The target is a tRNA adenosine deaminase-associated protein from Actinomycetes, or possibly one domain of it. The site consists mostly of loops, rich in acidic residues interspersed with hydrophobic ones, together with a neighbouring helix.

Target sequence: MTTTELDFALAAYREDGVWTVTPLPLRGEPDLSSVVSALRRYPGDAGVIGMISVDEDFFIVLRVVGGRARLLLSDVTAATEWPLAKQVIDELDIPLAEDDDEQVPAGDLAIVADLGMSAMDLGALIDDVDLYPEEMLEEIADALGFGTEFHEAIEAVG

The starting design is a helical minibinder of 93 residues: GPPALPVDELIERIKELERMPFNDEAKEKLRETLMNLGAFVEKEYPDANTPEVKFLRMMSDIEYYDKYYKIDTPESFYEMLKDLREILEKLRQ

Computed backbone of the complex, before any changes:
């Protein structure tokens, strides 16, 4: 029996131009609906951004605005092994990757383009074989202007 | 398959899309433009590996686009169009 153990899950939100990043309070083995429900509790003029890293293998970015969620999965092949990733592609109506498929992103690559990281830059970041998911999420946080808050939140998680 | 189009015509089609409302017609026209973009990339940049060309090649891979990429919001649609146009304008120089 395989359980999903997150490296971390964070919520980032902006009010009056000021970013806050805080650990997302999730129970044990979270599913996608519980992640989205937890994110909806946060305010934000750009919506709330969820940043989840799993097993140093892949990440998920969520952006919740007015009850709608935009989703990005960094590696579509993760859905073959990880229930949370499978739930993301199911939500997006994306087919399960085949055994020989490449590790490519799935979902909304423009998810934070209006906040400072274009789809091209995010795609190139995900394609960087030398980076772990935490480092990719850190670069996203830096590009959006909340890198310091991200670092502090990661240290608080532990 | 769709013909390769000159870069100026691809840019004009993207500008036309930027002026359209977000709906199924606009999404289908974007998909058609991406197929023409793929032919352009294959013809003009078959071996280039710059970030710009790699992105254009990924987005114009219709199998990848249809299977894994989701443009379900106006924000995603118009930001993608802006990115594509700016890249093509850069390549035209």
């Amino acid at each position: 029996m395989t359980t999903t153990e997150l490296d971390f899950a964070l919520a980032a939100y902006r009010e009056d131009g000021v970013w806050t990043v805080t650990p997302l309070p999730l129970r044990g083995e979270p599913d996608l609906s519980s992640v989205v429900s937890a994110l909806r509790r946060y305010p934000g003029d750009a919506g709330v951004i969820g940043m989840i890293s799993v097993d140093e293998d892949f990440f998920i970015v969520l952006r919740v605005v007015g009850g709608r969620a935009r989703l990005l999965l960094s590696d579509v092949t993760a859905a073959t092994e990880w229930p949370l990733a499978k739930q993301v592609i199911d939500e997006l109506d994306i087919p399960l990757a085949e055994d020989d498929d490449e590790q490519v992103p799935a979902g909304d690559l423009a998810i934070v383009a209006d906040l400072g990281m274009s789809a091209m830059d995010l795609g190139a970041l995900i394609d960087d074989v030398d980076l772990y998911p935490e480092e990719m999420l850190e670069e996203i946080a830096d590009a959006l202007g909340f890198g310091t808050e991200f670092h502090e939140a990661i240290e608080a998680v532990g | 398959g769709p013909p390769a189009l000159p870069v100026d015509e691809l840019i004009e089609r993207i500008k036309e899309l930027e002026r359209m409302p977000f709906n199924d017609e606009a999404k289908e026209k974007l998909r058609e433009t991406l197929m023409n973009l793929g032919a352009f990339v294959e013809k003009e940049y078959p071996d280039a590996n710059t970030p710009e060309v790699k992105f254009l090649r990924m987005m114009s891979d219709i199998e990848y686009y249809d299977k894994y990429y989701k443009i379900d919001t106006p924000e995603s649609f118009y930001e993608m169009l802006k990115d594509l146009r700016e890249i093509l304008e850069k390549l035209r120089q």

All structures here are computed, and each effect is judged from the modelled interface rather than measured.

In the starting model, binder helix 4 lies along the target loops from I94 to L109. Binder helices 3 and 5 meet the target helix around A119 and M120, and helix 5 also reaches target R70 and D108. Each mutant is made from, and compared with, the reference, meaning the best design so far.

The first mutant combines E52D and S76N. Binder E52, in helix 3, rests against target M120, while S76, in helix 5, hydrogen-bonds to target R70 and D108. The pair is expected to reduce affinity sharply, and the starting design remains the reference. The mutant cannot be placed reliably on the target, so there are no new contacts to read. Aspartate may be too short to cover the methionine, or asparagine too bulky for the serine's niche, but the two effects cannot be separated.

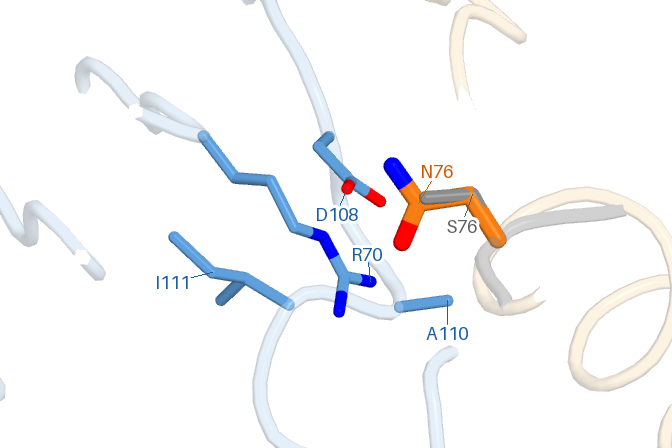
S76N is overlaid on the reference pose near target R70, D108 and A110, with the old side chain gray, the new one orange and target residues blue. Here and below, any dashes link polar atoms that lie close in one sampled model; a bond that most other predictions lack is treated as absent in the text.

D83R and I87R put two arginines on helix 5, where D83 hydrogen-bonds to the backbone of target A119 and I87 leans on target M120. This is a far poorer predicted binder, with no dependable bound arrangement. Arginine might seem a natural partner for an acidic target, but these positions face backbone and a hydrophobic side chain. It probably cannot stand in for a hydrogen-bond acceptor at one, a compact nonpolar group at the other, or both.

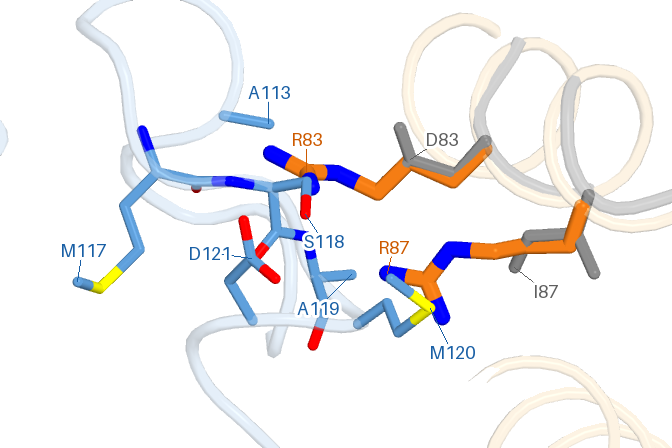
D83R and I87R are overlaid on the reference pose beside target S118, A119, M120 and D121.

Next come T73D and S76D. T73 sits in a binder loop and only grazes target R68, R70 and D108, the latter two being the hydrogen-bond partners of binder S76. Together the edits are predicted to destabilize the complex severely, and the model finds no convincing way to seat the binder. Despite the nearby arginines, the added carboxylates may be repelled by target D108. Both mutants that replace S76 fare badly, although each carries a second edit.

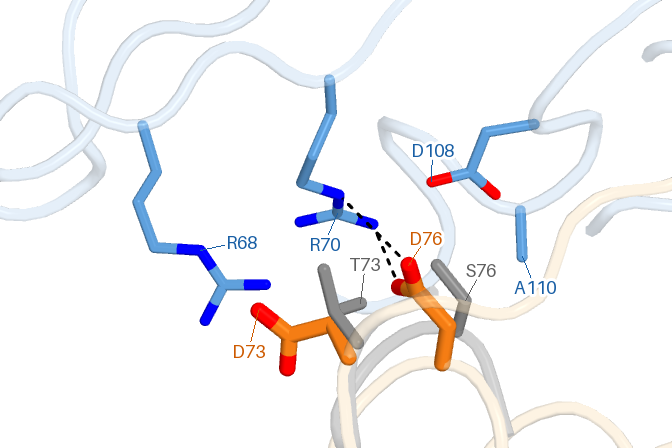
T73D and S76D are shown with target R68, R70, D108 and A110.

P51K changes a helix 3 proline that makes only glancing contact with target M120. The edit is expected to enhance affinity, and this mutant becomes the reference. The lysine lies against target M120 and A124 and forms a salt bridge with target D121. Both parts of the side chain seem useful, with the methylenes covering a nonpolar patch and the amine reaching the acid beside it.

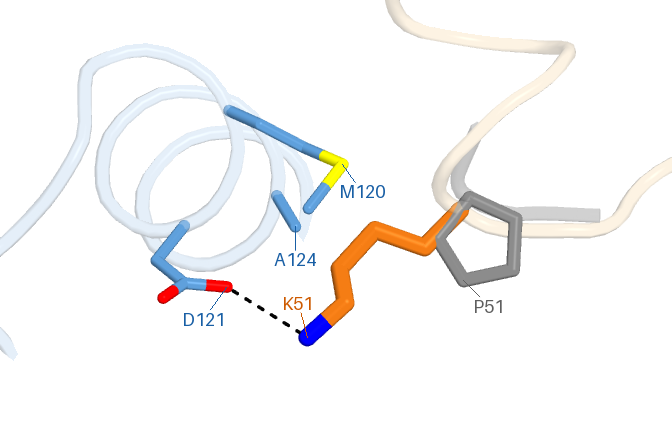
P51K is shown with target M120, D121 and A124.

Y68I alters helix 4, where the tyrosine nestles among target V76, I94, P95, V104 and A106 and hydrogen-bonds to target D101, while its backbone pairs with that of target G107. The result is a poorer predicted binder. Isoleucine keeps only the A106 contact and the backbone bond. Nearby, binder K70 trades its bond to target G107 for one to the backbone of target D93, and binder S76 loses target R70. A short, branched side chain apparently cannot fill this hydrophobic hollow, and it has no hydroxyl for the acid.

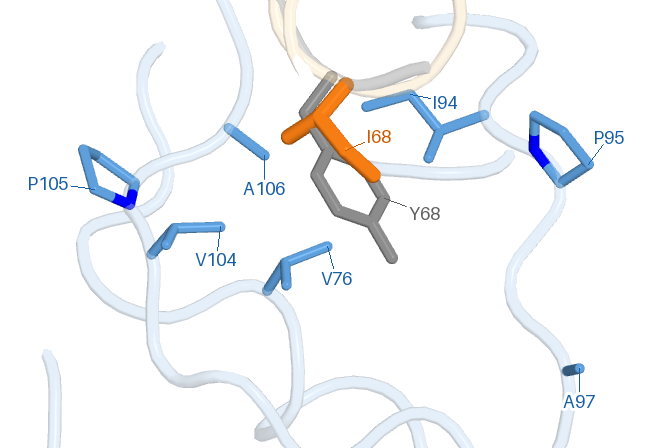
Y68I is shown among target V76, I94, P95, V104 and A106.

M80I and D83E both fall in helix 5. M80 has no persistent contact with the target, and D83 makes its hydrogen bond to the backbone of target A119. The pair is predicted to stabilize the complex, so both edits join K51 in the reference. E83 now bonds to the backbone of target A119 and M120 and lies against target S118 and A119, whereas I80 just brushes A119. The gain comes despite some lost contacts, including the salt bridge from binder K54 to target D127. Glutamate's extra reach is a plausible explanation, though a contribution from I80 cannot be excluded.

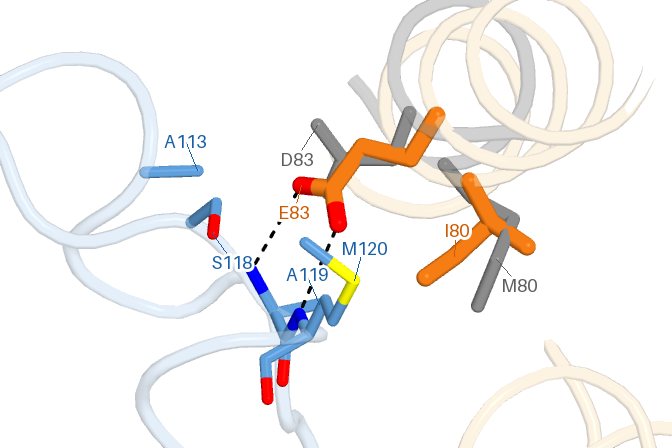
M80I and D83E are shown with target A113, S118, A119 and M120.

F55S and I87M change two residues facing the target helix: F55, from binder helix 3, covers target A119 and M120, and I87 touches the same methionine. Predicted affinity falls steeply. Both new side chains still meet target M120, but S55 does not reach A119, and binder K51 loses its packing against target M120 and A124. Removing the ring probably loosens the whole hydrophobic cluster, although I87M may share the responsibility.

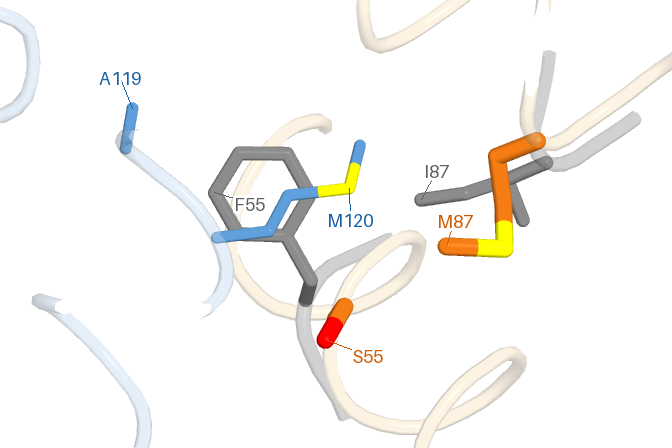
F55S and I87M are shown with target A119 and M120.

Another mutant pairs F55V with E83H, replacing both the ring over target A119 and M120 and the carboxylate bonded to their backbone. It is a much poorer predicted binder, and its position on the target is too uncertain to interpret. Valine has far less reach than phenylalanine, and histidine is an imperfect substitute for a carboxylate, so either edit could weaken the hold on this helix.

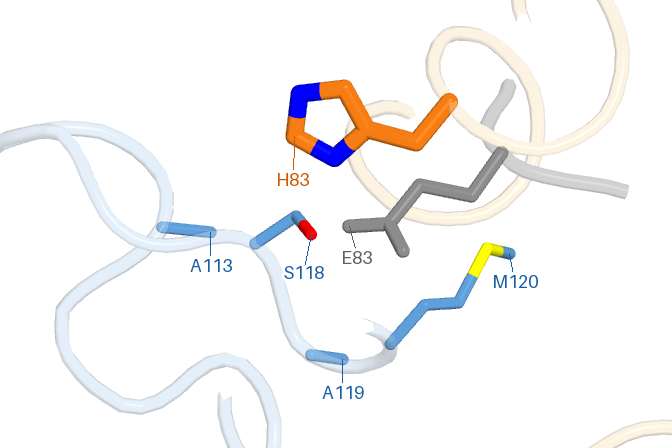
E83H is shown with target A113, S118, A119 and M120.

In the mutant carrying F40Y and Y64R, the first edit lies in helix 2, where F40 makes no lasting target contact. Y64, in helix 4, lies against target D101, E102 and V104, hydrogen-bonding to D101 and the backbone of E102. Expected affinity is essentially unchanged, and the reference stands. Y40 stays out of the interface, while R64 keeps contact with target E102 and V104 and forms a salt bridge with E102. That new charge pair may offset the loss of target D101 as a partner for both position 64 and binder K67.

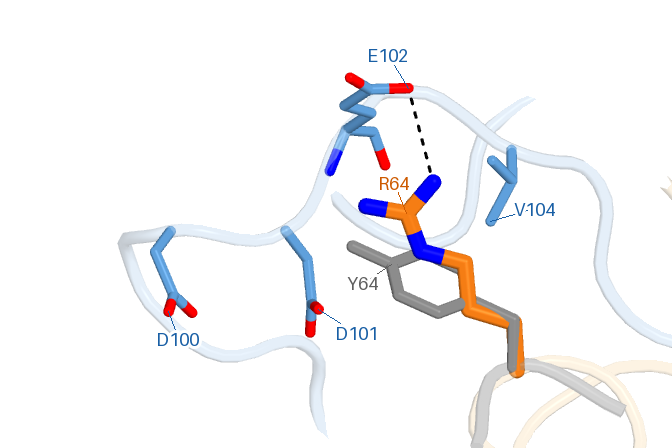
Y64R is shown with target D100, D101, E102 and V104.

D66E and E83D lengthen one acid and shorten another. D66, in helix 4, has no regular partner on the target, while E83 bonds to the backbone of target A119 and M120. The combination is predicted to destabilize the complex greatly. E66 remains unengaged, and D83 retains only the bond to A119, losing the packing as well. Because I80 is still present, this supports the idea that side-chain length at 83 matters, although D66E prevents a clean test.

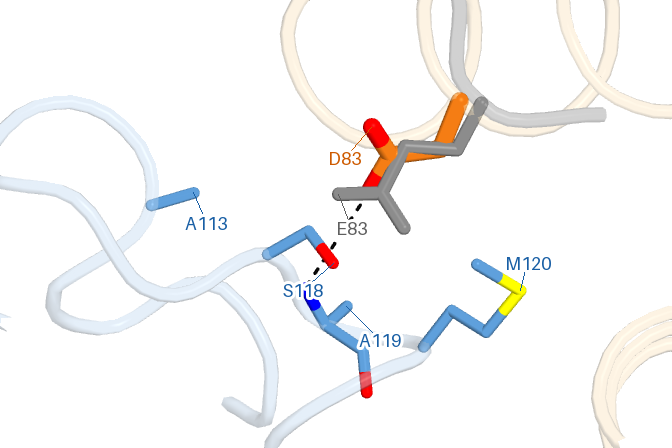
E83D is shown beside target A113, S118, A119 and M120.

F55L, on its own, replaces the ring covering target A119 and M120 with a branched aliphatic group. This edit is expected to reduce affinity. Leucine holds on to M120 but not A119, and binder Y64 shifts its hydrogen bonding from target D101 and E102 to D100. Hydrophobicity alone seems insufficient at position 55.

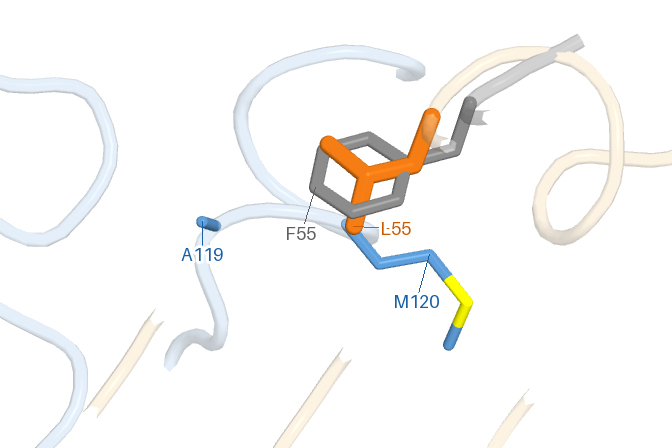
F55L is shown with target A119 and M120.

F55M puts a flexible, unbranched chain in place of the same ring over target A119 and M120. The mutant is a far poorer predicted binder than the reference. Methionine touches target M120 and G123 but, like leucine and serine, misses A119, which suggests that the broad phenyl ring is what spans this patch. The contacts do not clearly explain why methionine costs more than leucine.

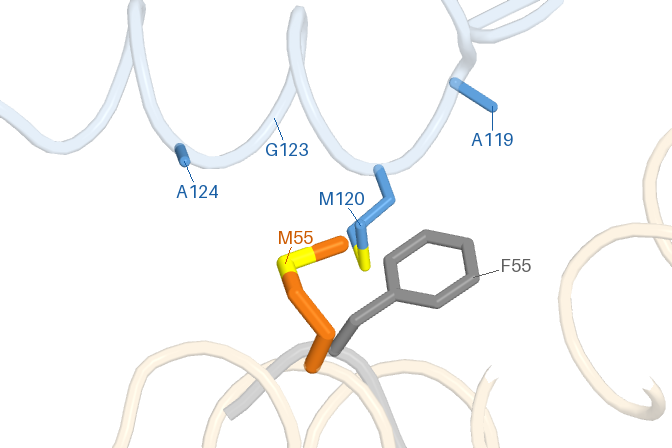
F55M is shown with target A119, M120, G123 and A124.

Y64K comes with K82A. The tyrosine contacts target D101, E102 and V104, whereas K82, in helix 5, does not consistently touch the target. The predicted stability of the complex stays about the same, and neither edit is kept. K64 lies along target E102 and V104 without the tyrosine's hydrogen bonds, and A82 gains no partner. As with arginine, a long cationic side chain appears to serve adequately beside this acidic loop.

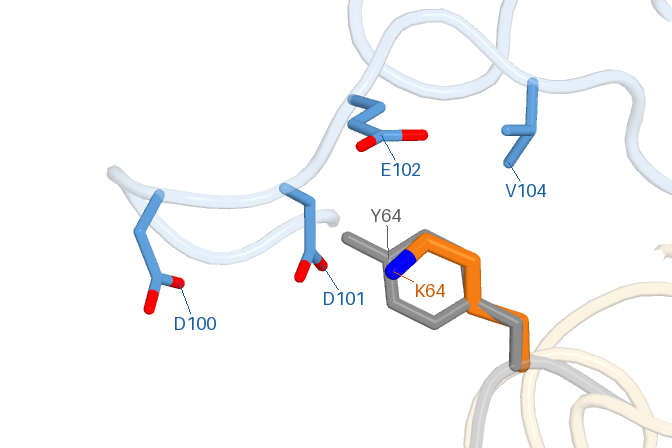
Y64K is shown beside target D100, D101, E102 and V104.

M58R replaces a helix 3 methionine that sits against target P105 and L109. It makes little difference to expected affinity, so the reference keeps methionine. Arginine retains P105, gives up L109, hydrogen-bonds to the backbone of target G123 and forms a salt bridge with target D127. Meanwhile binder Y64 loses its hydrogen bonds to the acidic loop, and the gains and losses may simply cancel.

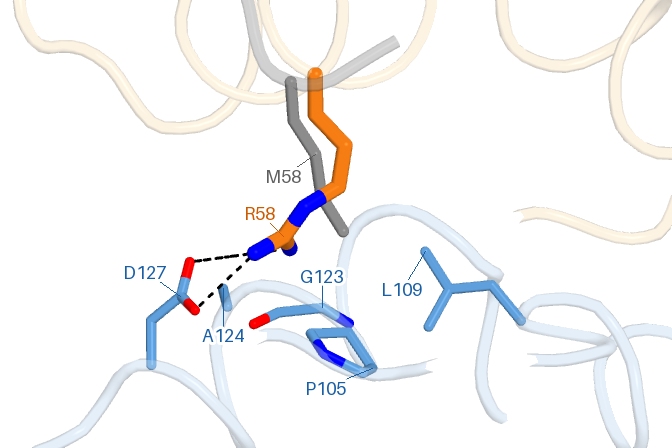
M58R is shown with target P105, L109, G123 and D127.

I87Y introduces an aromatic ring in helix 5, where isoleucine rests against target M120. The edit is predicted to destabilize the complex. Tyrosine still touches M120 but finds no additional partner. Elsewhere, binder M58 loses target P105 and binder Y64 loses target D101, while binder K54 and Y69 pick up contacts. The larger side chain may nudge the binder into a less favorable seating.

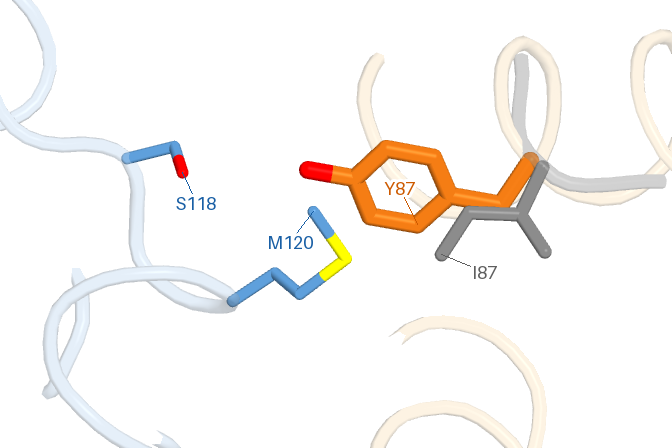
I87Y is shown with target S118 and M120.

The best design of the series carries P51K, M80I and D83E. It is a far better predicted binder than the start, and its interface is modelled with confidence.

Final sequence: GPPALPVDELIERIKELERMPFNDEAKEKLRETLMNLGAFVEKEYPDANTKEVKFLRMMSDIEYYDKYYKIDTPESFYEILKELREILEKLRQ

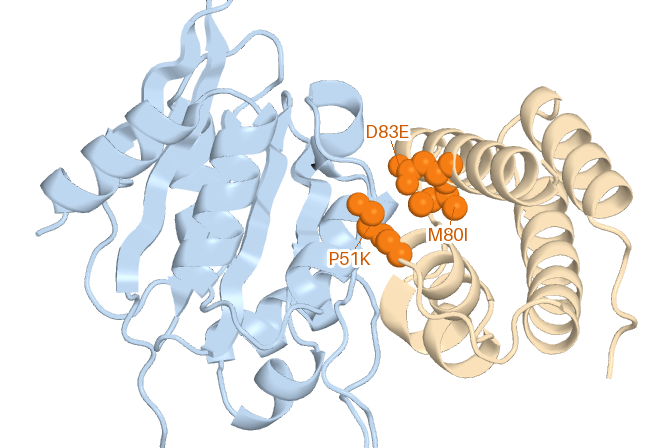
The final complex is shown with the target pale blue, the binder pale orange and the side chains that differ from the start as orange spheres.

The predictions favor a binder that closely surrounds target A119 and M120. On the binder, that means phenylalanine at 55 to span both residues, glutamate at 83 to reach their backbone, a compact hydrophobe such as isoleucine at 87, and lysine at 51 to cover target M120 and A124 while pairing with D121. Isoleucine at 80 accompanies the glutamate, with its own contribution unresolved. Along the target loops, the models prefer tyrosine at binder position 68, filling the hydrophobic hollow and bonding to target D101, and probably a small serine at 76 beside target D108.

Binder positions 58 and 64 are more permissive, accepting arginine, and at 64 also lysine, though a new salt bridge at either brings no predicted gain. The predictions argue against nonaromatic replacements at 55, a short branched residue at 68 and a bulky ring at 87. With less certainty, because the edits come in pairs, they also disfavor aspartate, histidine or arginine at 83 and extra negative charge near target D108.